Biochemist: Which surface of the target does this binder cover?

Structural biologist: The target is a bacterial GNAT family N-acetyltransferase, and the binder lies across its N-terminal strand and the neighbouring helices. Every structure and outcome here is a computational prediction, and none comes from an assay.

Biochemist: The target sequence is MHYVVEQDGLLLSTDPAQLDRAWLFHELSEEAYWSPGLPAERFDSMLQHSLCFGLYRNGVQLGFARAVTDYATFAYLADVVVRAECRGQGLGQWMMQGVLAHPRLQQLRRMMLVTRDAHTLYRRFGFEATAAPANVMEKRDLSLYRQA

The starting design, a 75-residue minibinder, is MFKQKNFIIELDDGKEYELVVFNDENELVIPIESRVDEDTIRLRRYNFPIKGALSDEEIIEKAKKIVKKVAPELQ

This is the structural model for those sequences.
Amino acid sequence: MHYVVEQDGLLLSTDPAQLDRAWLFHELSEEAYWSPGLPAERFDSMLQHSLCFGLYRNGVQLGFARAVTDYATFAYLADVVVRAECRGQGLGQWMMQGVLAHPRLQQLRRMMLVTRDAHTLYRRFGFEATAAPANVMEKRDLSLYRQA
Amino acid sequence: MFKQKNFIIELDDGKEYELVVFNDENELVIPIESRVDEDTIRLRRYNFPIKGALSDEEIIEKAKKIVKKVAPELQ
């Protein structure tokens, strides 16, 4: 089952066949500050195991978001990106409205994300800094995407 | 902050439509299901700029106008 939202030539779609994989891989492996060096095999795996949203205009992909989720209790929102030349036009907000309205992402006890500099965008959708940051723990391997 | 709320819209002929509406202080967003394929849920989104919060009654009136305009297309 695919999910499509459209308005005035903009399209948000969860059909993985529509993704511009070359553009998205370049964006995540080379441009995004959070995932430089993402290897192709890991990129393929993340697409297979995520609910992926593509943002399009006239058949050209302008953005992407993905949710890692059990569709019942929890979702982690990741890799929210808009094509650099299209930023500042409200597309991130337009995309987030569609993502958060997805019928299978309703009534989750928790939706989480990590952001360096987009707090204003996410605050509009009810995201806030955790009330108890000491309760959030992570295990990191920062060398994982080093050049092989 | 965008809030999500369900509204039931009753037209003059007694037909009822359940709509999921989103709004904040600047914008009212009304997504209306336009077509249901066996493998695709498809929504068409309508946005209206607003100044400040609208009452439920004001939201219902705007939604009724949209539903009346587009209902023939959705049948």

The binder's R42, in its fourth strand, rests against target V4 and forms a salt bridge with E6. Is predicted binding worse or better with R42L?

Structural biologist: Worse, and the variant has no reliable bound pose. Leucine cannot pair with a carboxylate, so losing the charge partner for E6 is a likely cause.

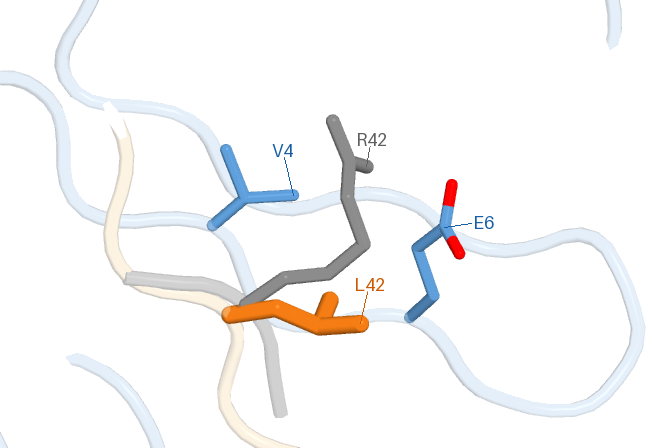
R42L beside target V4 and E6, with the old side chain gray, the new one orange and target residues blue. Each close-up shows one of several predicted models, with close polar atoms joined by dashes; the text goes by what most predictions agree on, which may be fewer bonds.

Biochemist: Binder V29, in the third strand, only grazes target Q97. What's the verdict on V29A?

Structural biologist: Neutral, with predicted binding unchanged. Alanine grazes Q97 too, so little seems to be lost. Elsewhere, binder Q4 gains a hydrogen bond to the backbone of target L100, binder N6 gains one to Q106, and binder V20 meets A101.

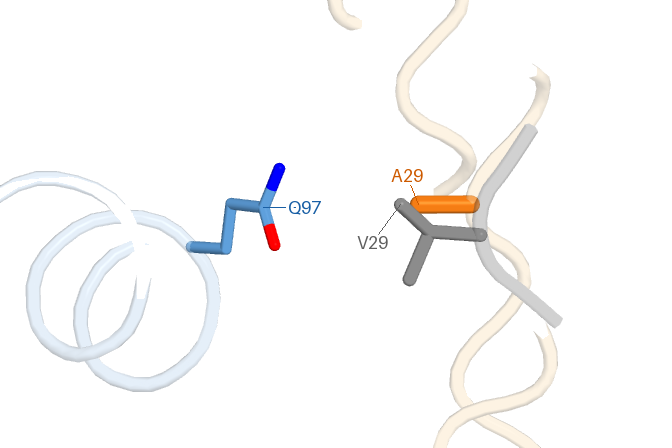
V29A near target Q97.

Biochemist: Binder L43 pairs its backbone with target V4 and E6, and its side chain touches V5. Would swapping the starting design for the L43A variant improve our hit?

Structural biologist: Yes, a predicted improvement, making this the best design so far. Alanine keeps the pairing and contacts target Y3 as well as V5. A smaller side chain may let the strands settle together. Binder Q4, N6 and V20 gain the same contacts as with V29A, so those alone probably don't explain it.

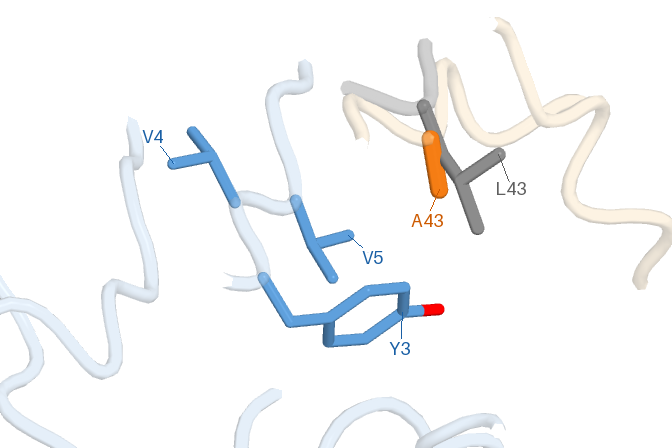
L43A with target Y3, V4 and V5.

Biochemist: Building on L43A, binder E38 sits in a loop with no lasting target contact. Is binding worse or better with E38G?

Structural biologist: Neither, by the prediction. Glycine makes no steady contact either. Binder T40 gains contact with target H2 while binder E33 loses Y3, and the loop appears to tolerate the added flexibility.

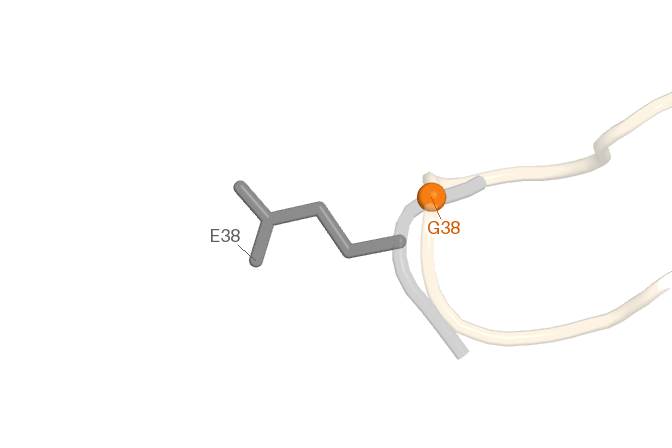
E38G, with no target residue close enough to draw.

Biochemist: The binder's M1 lies against target R124 and G126, while its T40 skims target H2 and V4. What's the verdict on M1V with T40Y?

Structural biologist: Neutral overall in the model. Tyrosine packs against H2, V4 and D15 and hydrogen-bonds to D15, but valine only brushes R123, R124 and G126, and binder N6 loses its bond to Q106. Gains and losses may cancel, though the changes aren't separated.

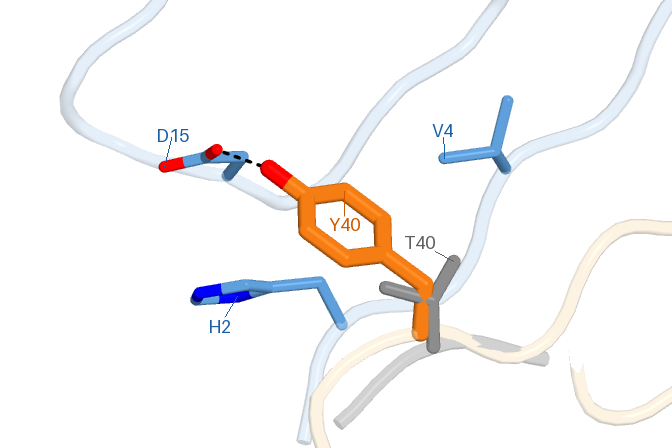
T40Y with target H2, V4 and D15.

Biochemist: Binder F22, in the second strand, nestles against target Q97, L100, A101 and F125. Would the F22D variant improve on the best design so far?

Structural biologist: No, it's a large predicted setback, with no dependable pose. That helical patch is mostly nonpolar. Aspartate would probably have to shed its water there without finding a compensating charge.

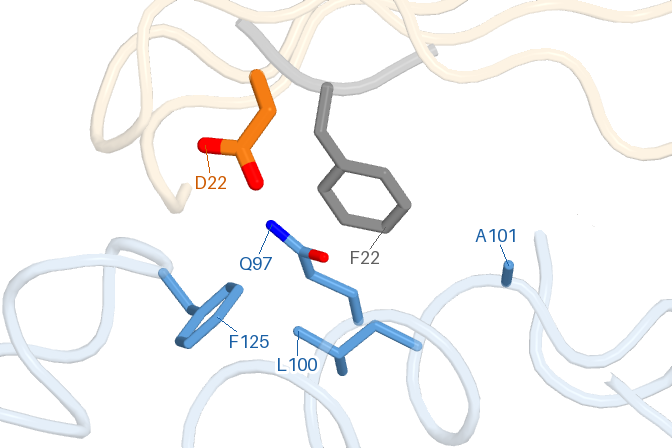
F22D laid onto the earlier design's pose, with target Q97, L100, A101 and F125.

Biochemist: Binder F2, in the N-terminal loop, touches target Q93, R124 and F125 and makes a backbone hydrogen bond with R124. Is binding worse or better with F2L?

Structural biologist: Neither, as modelled. Leucine keeps the backbone bond and still reaches Q93 and F125. Some contacts go, including binder M1 against R124, but a smaller hydrophobic group seems sufficient.

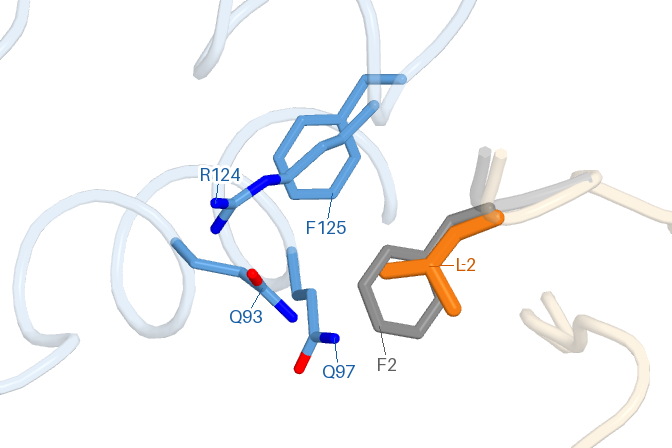
F2L among target Q93, Q97, R124 and F125.

Biochemist: Back to binder F22, against target Q97, L100, A101 and F125. What's the verdict on F22M?

Structural biologist: Neutral, with no shift in expected binding. Methionine covers Q97, L100 and A101 but misses F125, and binder N6, V20 and V29 lose their contacts. Compared with aspartate, this suggests that nonpolar character matters more than the ring.

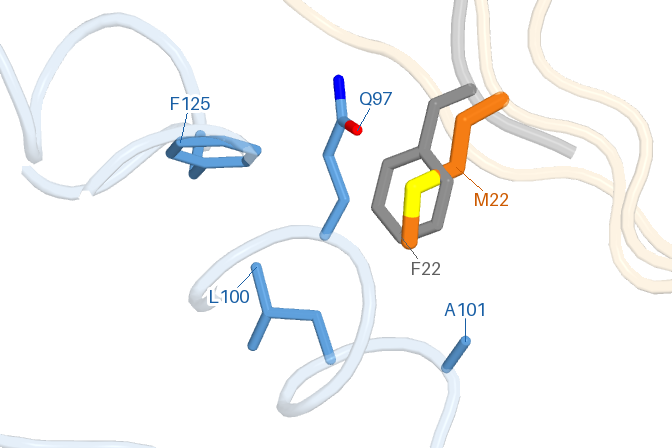
F22M with target Q97, L100, A101 and F125.

Biochemist: With L43A in place, binder V29 sits snugly against target Q97. Would V29A improve this design?

Structural biologist: No, the prediction is a setback. Alanine hardly reaches Q97. In the starting design valine only grazed that residue, whereas now shortening it removes real packing. The cost of a change can apparently depend on its background.

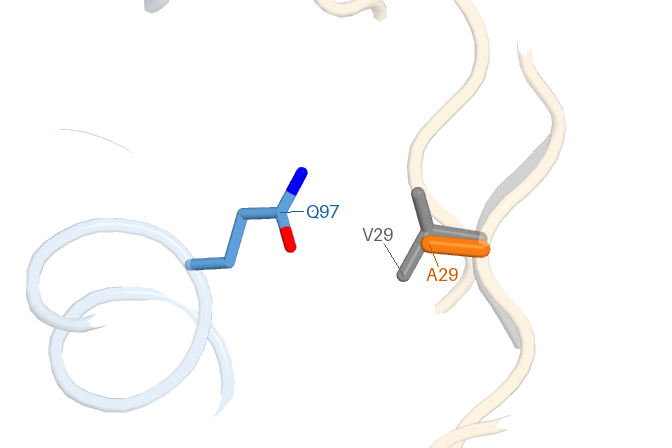
V29A in the L43A design, near target Q97.

Biochemist: Binder P31, also in the third strand, makes glancing contact with target A101. Is binding worse or better with P31L?

Structural biologist: Far better in the prediction, so P31L joins L43A in the best design so far. Leucine packs against target V5. Binder E27 gains a hydrogen bond to Q93, and binder R45 rearranges its bonding to Q7 and loses its bond to the W94 backbone. The new hydrophobic contact probably helps, as may restoring the backbone NH that proline denies a strand.

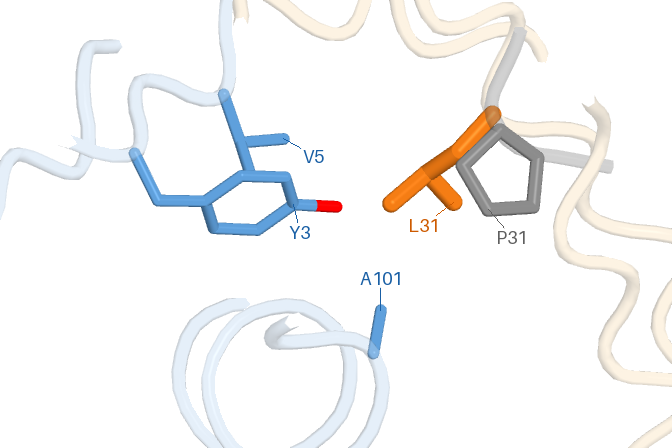
P31L with target Y3, V5 and A101.

Biochemist: Binder F22 now contacts target Q97, L100 and A101. Binder I41 touches target M1, Y3 and P103, and pairs its backbone with H2 and V4. What's the verdict on F22L plus I41L?

Structural biologist: Neutral by the calculation. L22 retains only Q97, while L41 loses target M1 but keeps Y3, P103 and the pairing. Both remain hydrophobic, which may be why the thinner packing is tolerated.

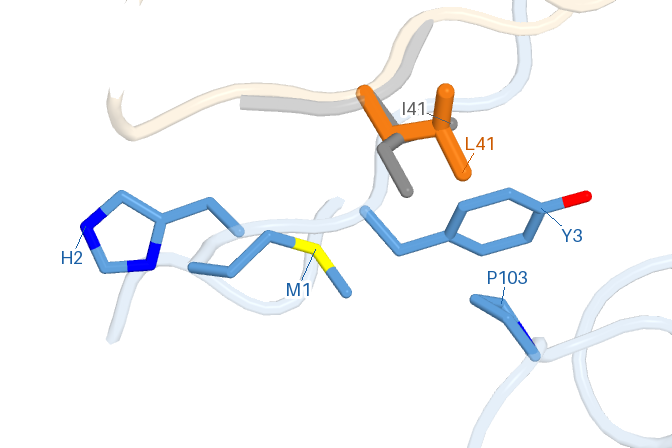
I41L with target M1, H2, Y3 and P103.

Biochemist: Binder T40 still only skims target H2 and V4. Would the T40V variant improve our hit?

Structural biologist: No, it's predicted to be a lateral move. Valine has much the same shape and touches the same residues just as lightly. The threonine hydroxyl seems to contribute little.

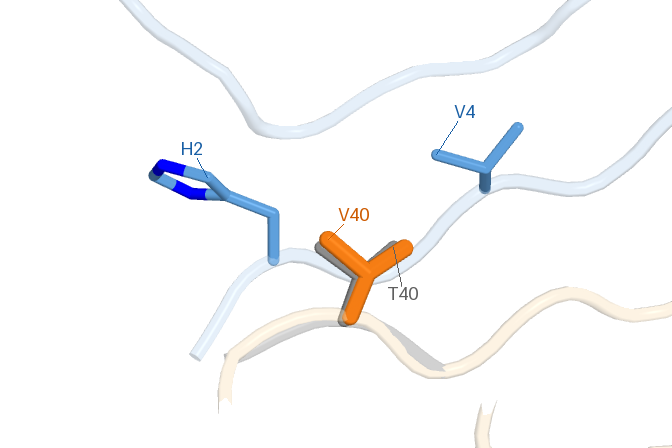
T40V near target H2 and V4.

Biochemist: Binder N47, in the fourth strand, hydrogen-bonds to target Q7. Is binding worse or better with N47S?

Structural biologist: Neither, as computed. Serine also bonds to Q7, so either small polar side chain appears able to do the job.

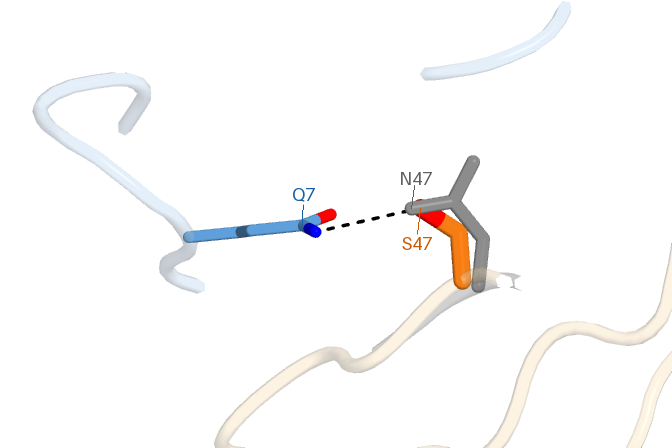
N47S beside target Q7.

Biochemist: Take binder I41 again, against target M1, Y3 and P103. What's the verdict on I41V?

Structural biologist: Neutral for predicted binding. Valine loses P103 but keeps target M1, Y3 and the backbone bonds to H2 and V4. As with leucine, the pairing and the Y3 contact survive, and these may be what counts.

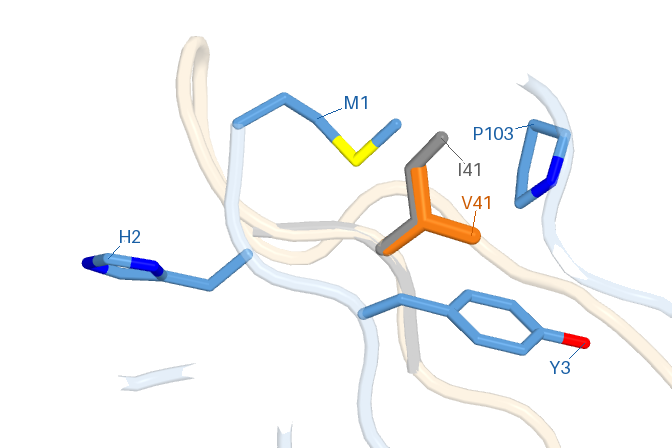
I41V with target M1, H2, Y3 and P103.

Biochemist: Binder N6, in the first strand, hydrogen-bonds to target Q106. Would N6Y improve on the best design so far?

Structural biologist: No, the model makes it a sideways step. Tyrosine loses the bond and finds no steady replacement. That bond looks dispensable, consistent with its loss in other neutral variants.

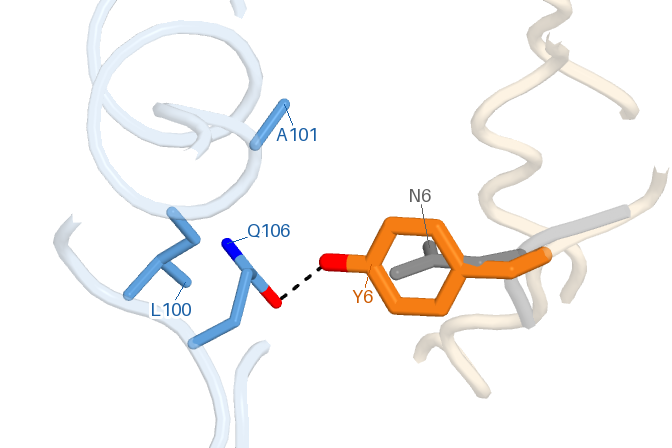
N6Y near target L100, A101 and Q106.

Biochemist: Binder L19, in the second strand, has no stable target contact, and binder D24, in a loop, forms a salt bridge with target R124. Is binding worse or better with L19V and D24N together?

Structural biologist: Better, by the prediction, and both are carried forward. Neither new residue holds a target contact, the salt bridge is gone, and binder F2 stops packing against R124. The contacts don't explain the gain. Valine might suit the binder's own strand better, but neither change can be credited alone.

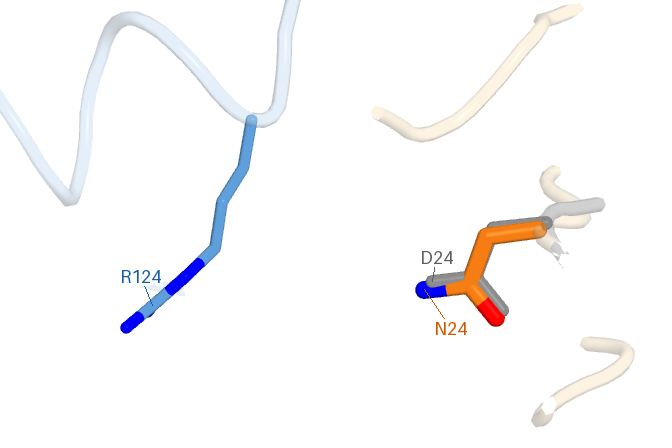
D24N near target R124.

Biochemist: Binder R35, in the third strand, and K51, in a loop, have no persistent contact with the target. What's the verdict on R35P with K51E?

Structural biologist: Neutral, with expected binding unchanged. Neither replacement engages the target, although binder T40 gains contact with H2. Lying outside the interface probably explains their tolerance.

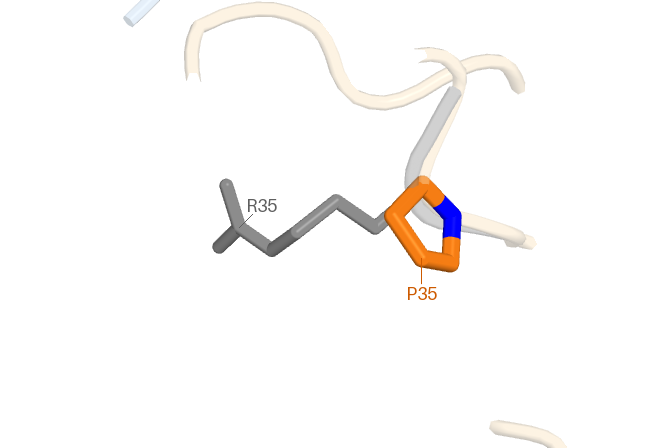
R35P, with no target residue close enough to draw.

Biochemist: Which design is best overall?

Structural biologist: The one carrying L43A, P31L, L19V and D24N. It is predicted to bind far better than the starting design, with a confidently modelled interface.

Its sequence is MFKQKNFIIELDDGKEYEVVVFNNENELVILIESRVDEDTIRARRYNFPIKGALSDEEIIEKAKKIVKKVAPELQ

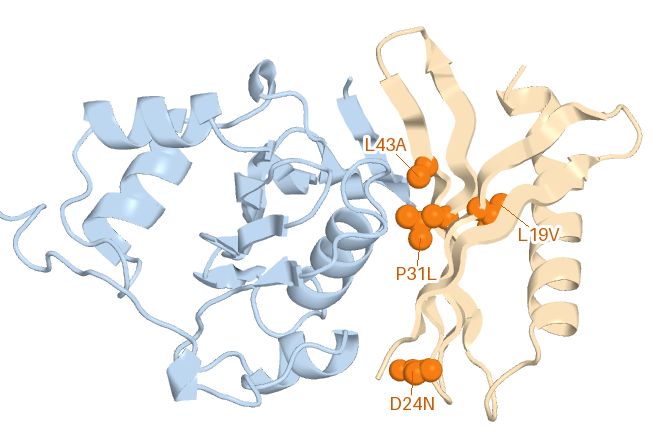
The final complex, with the target pale blue, the binder pale orange and side chains that differ from the start as orange spheres.

Biochemist: So what does this target want from a binder?

Structural biologist: The predictions favour a strand that pairs its backbone with target H2, V4 and E6, here through binder positions 39, 41 and 43. Along it, they favour a hydrophobic residue at 41, arginine at 42 opposite target E6, a small alanine at 43, and a polar group at 47 for target Q7. Binder R45 reaches target V5, Q7, W94 and Q97, though no variant tests it. Leucine at binder 31, covering target V5, gives the largest predicted gain.

Against the target's helices, they favour nonpolar side chains: phenylalanine or methionine at binder 22 for the patch around L100 and A101, valine at 29 for Q97, and phenylalanine or leucine at 2 for Q93 and F125.

They argue against aspartate at binder 22, leucine in place of R42, proline at 31, and trimming V29 once it packs against the target. The salt bridge to target R124 and binder N6's bond to Q106 appear optional, so each polar contact needs judging in its own setting.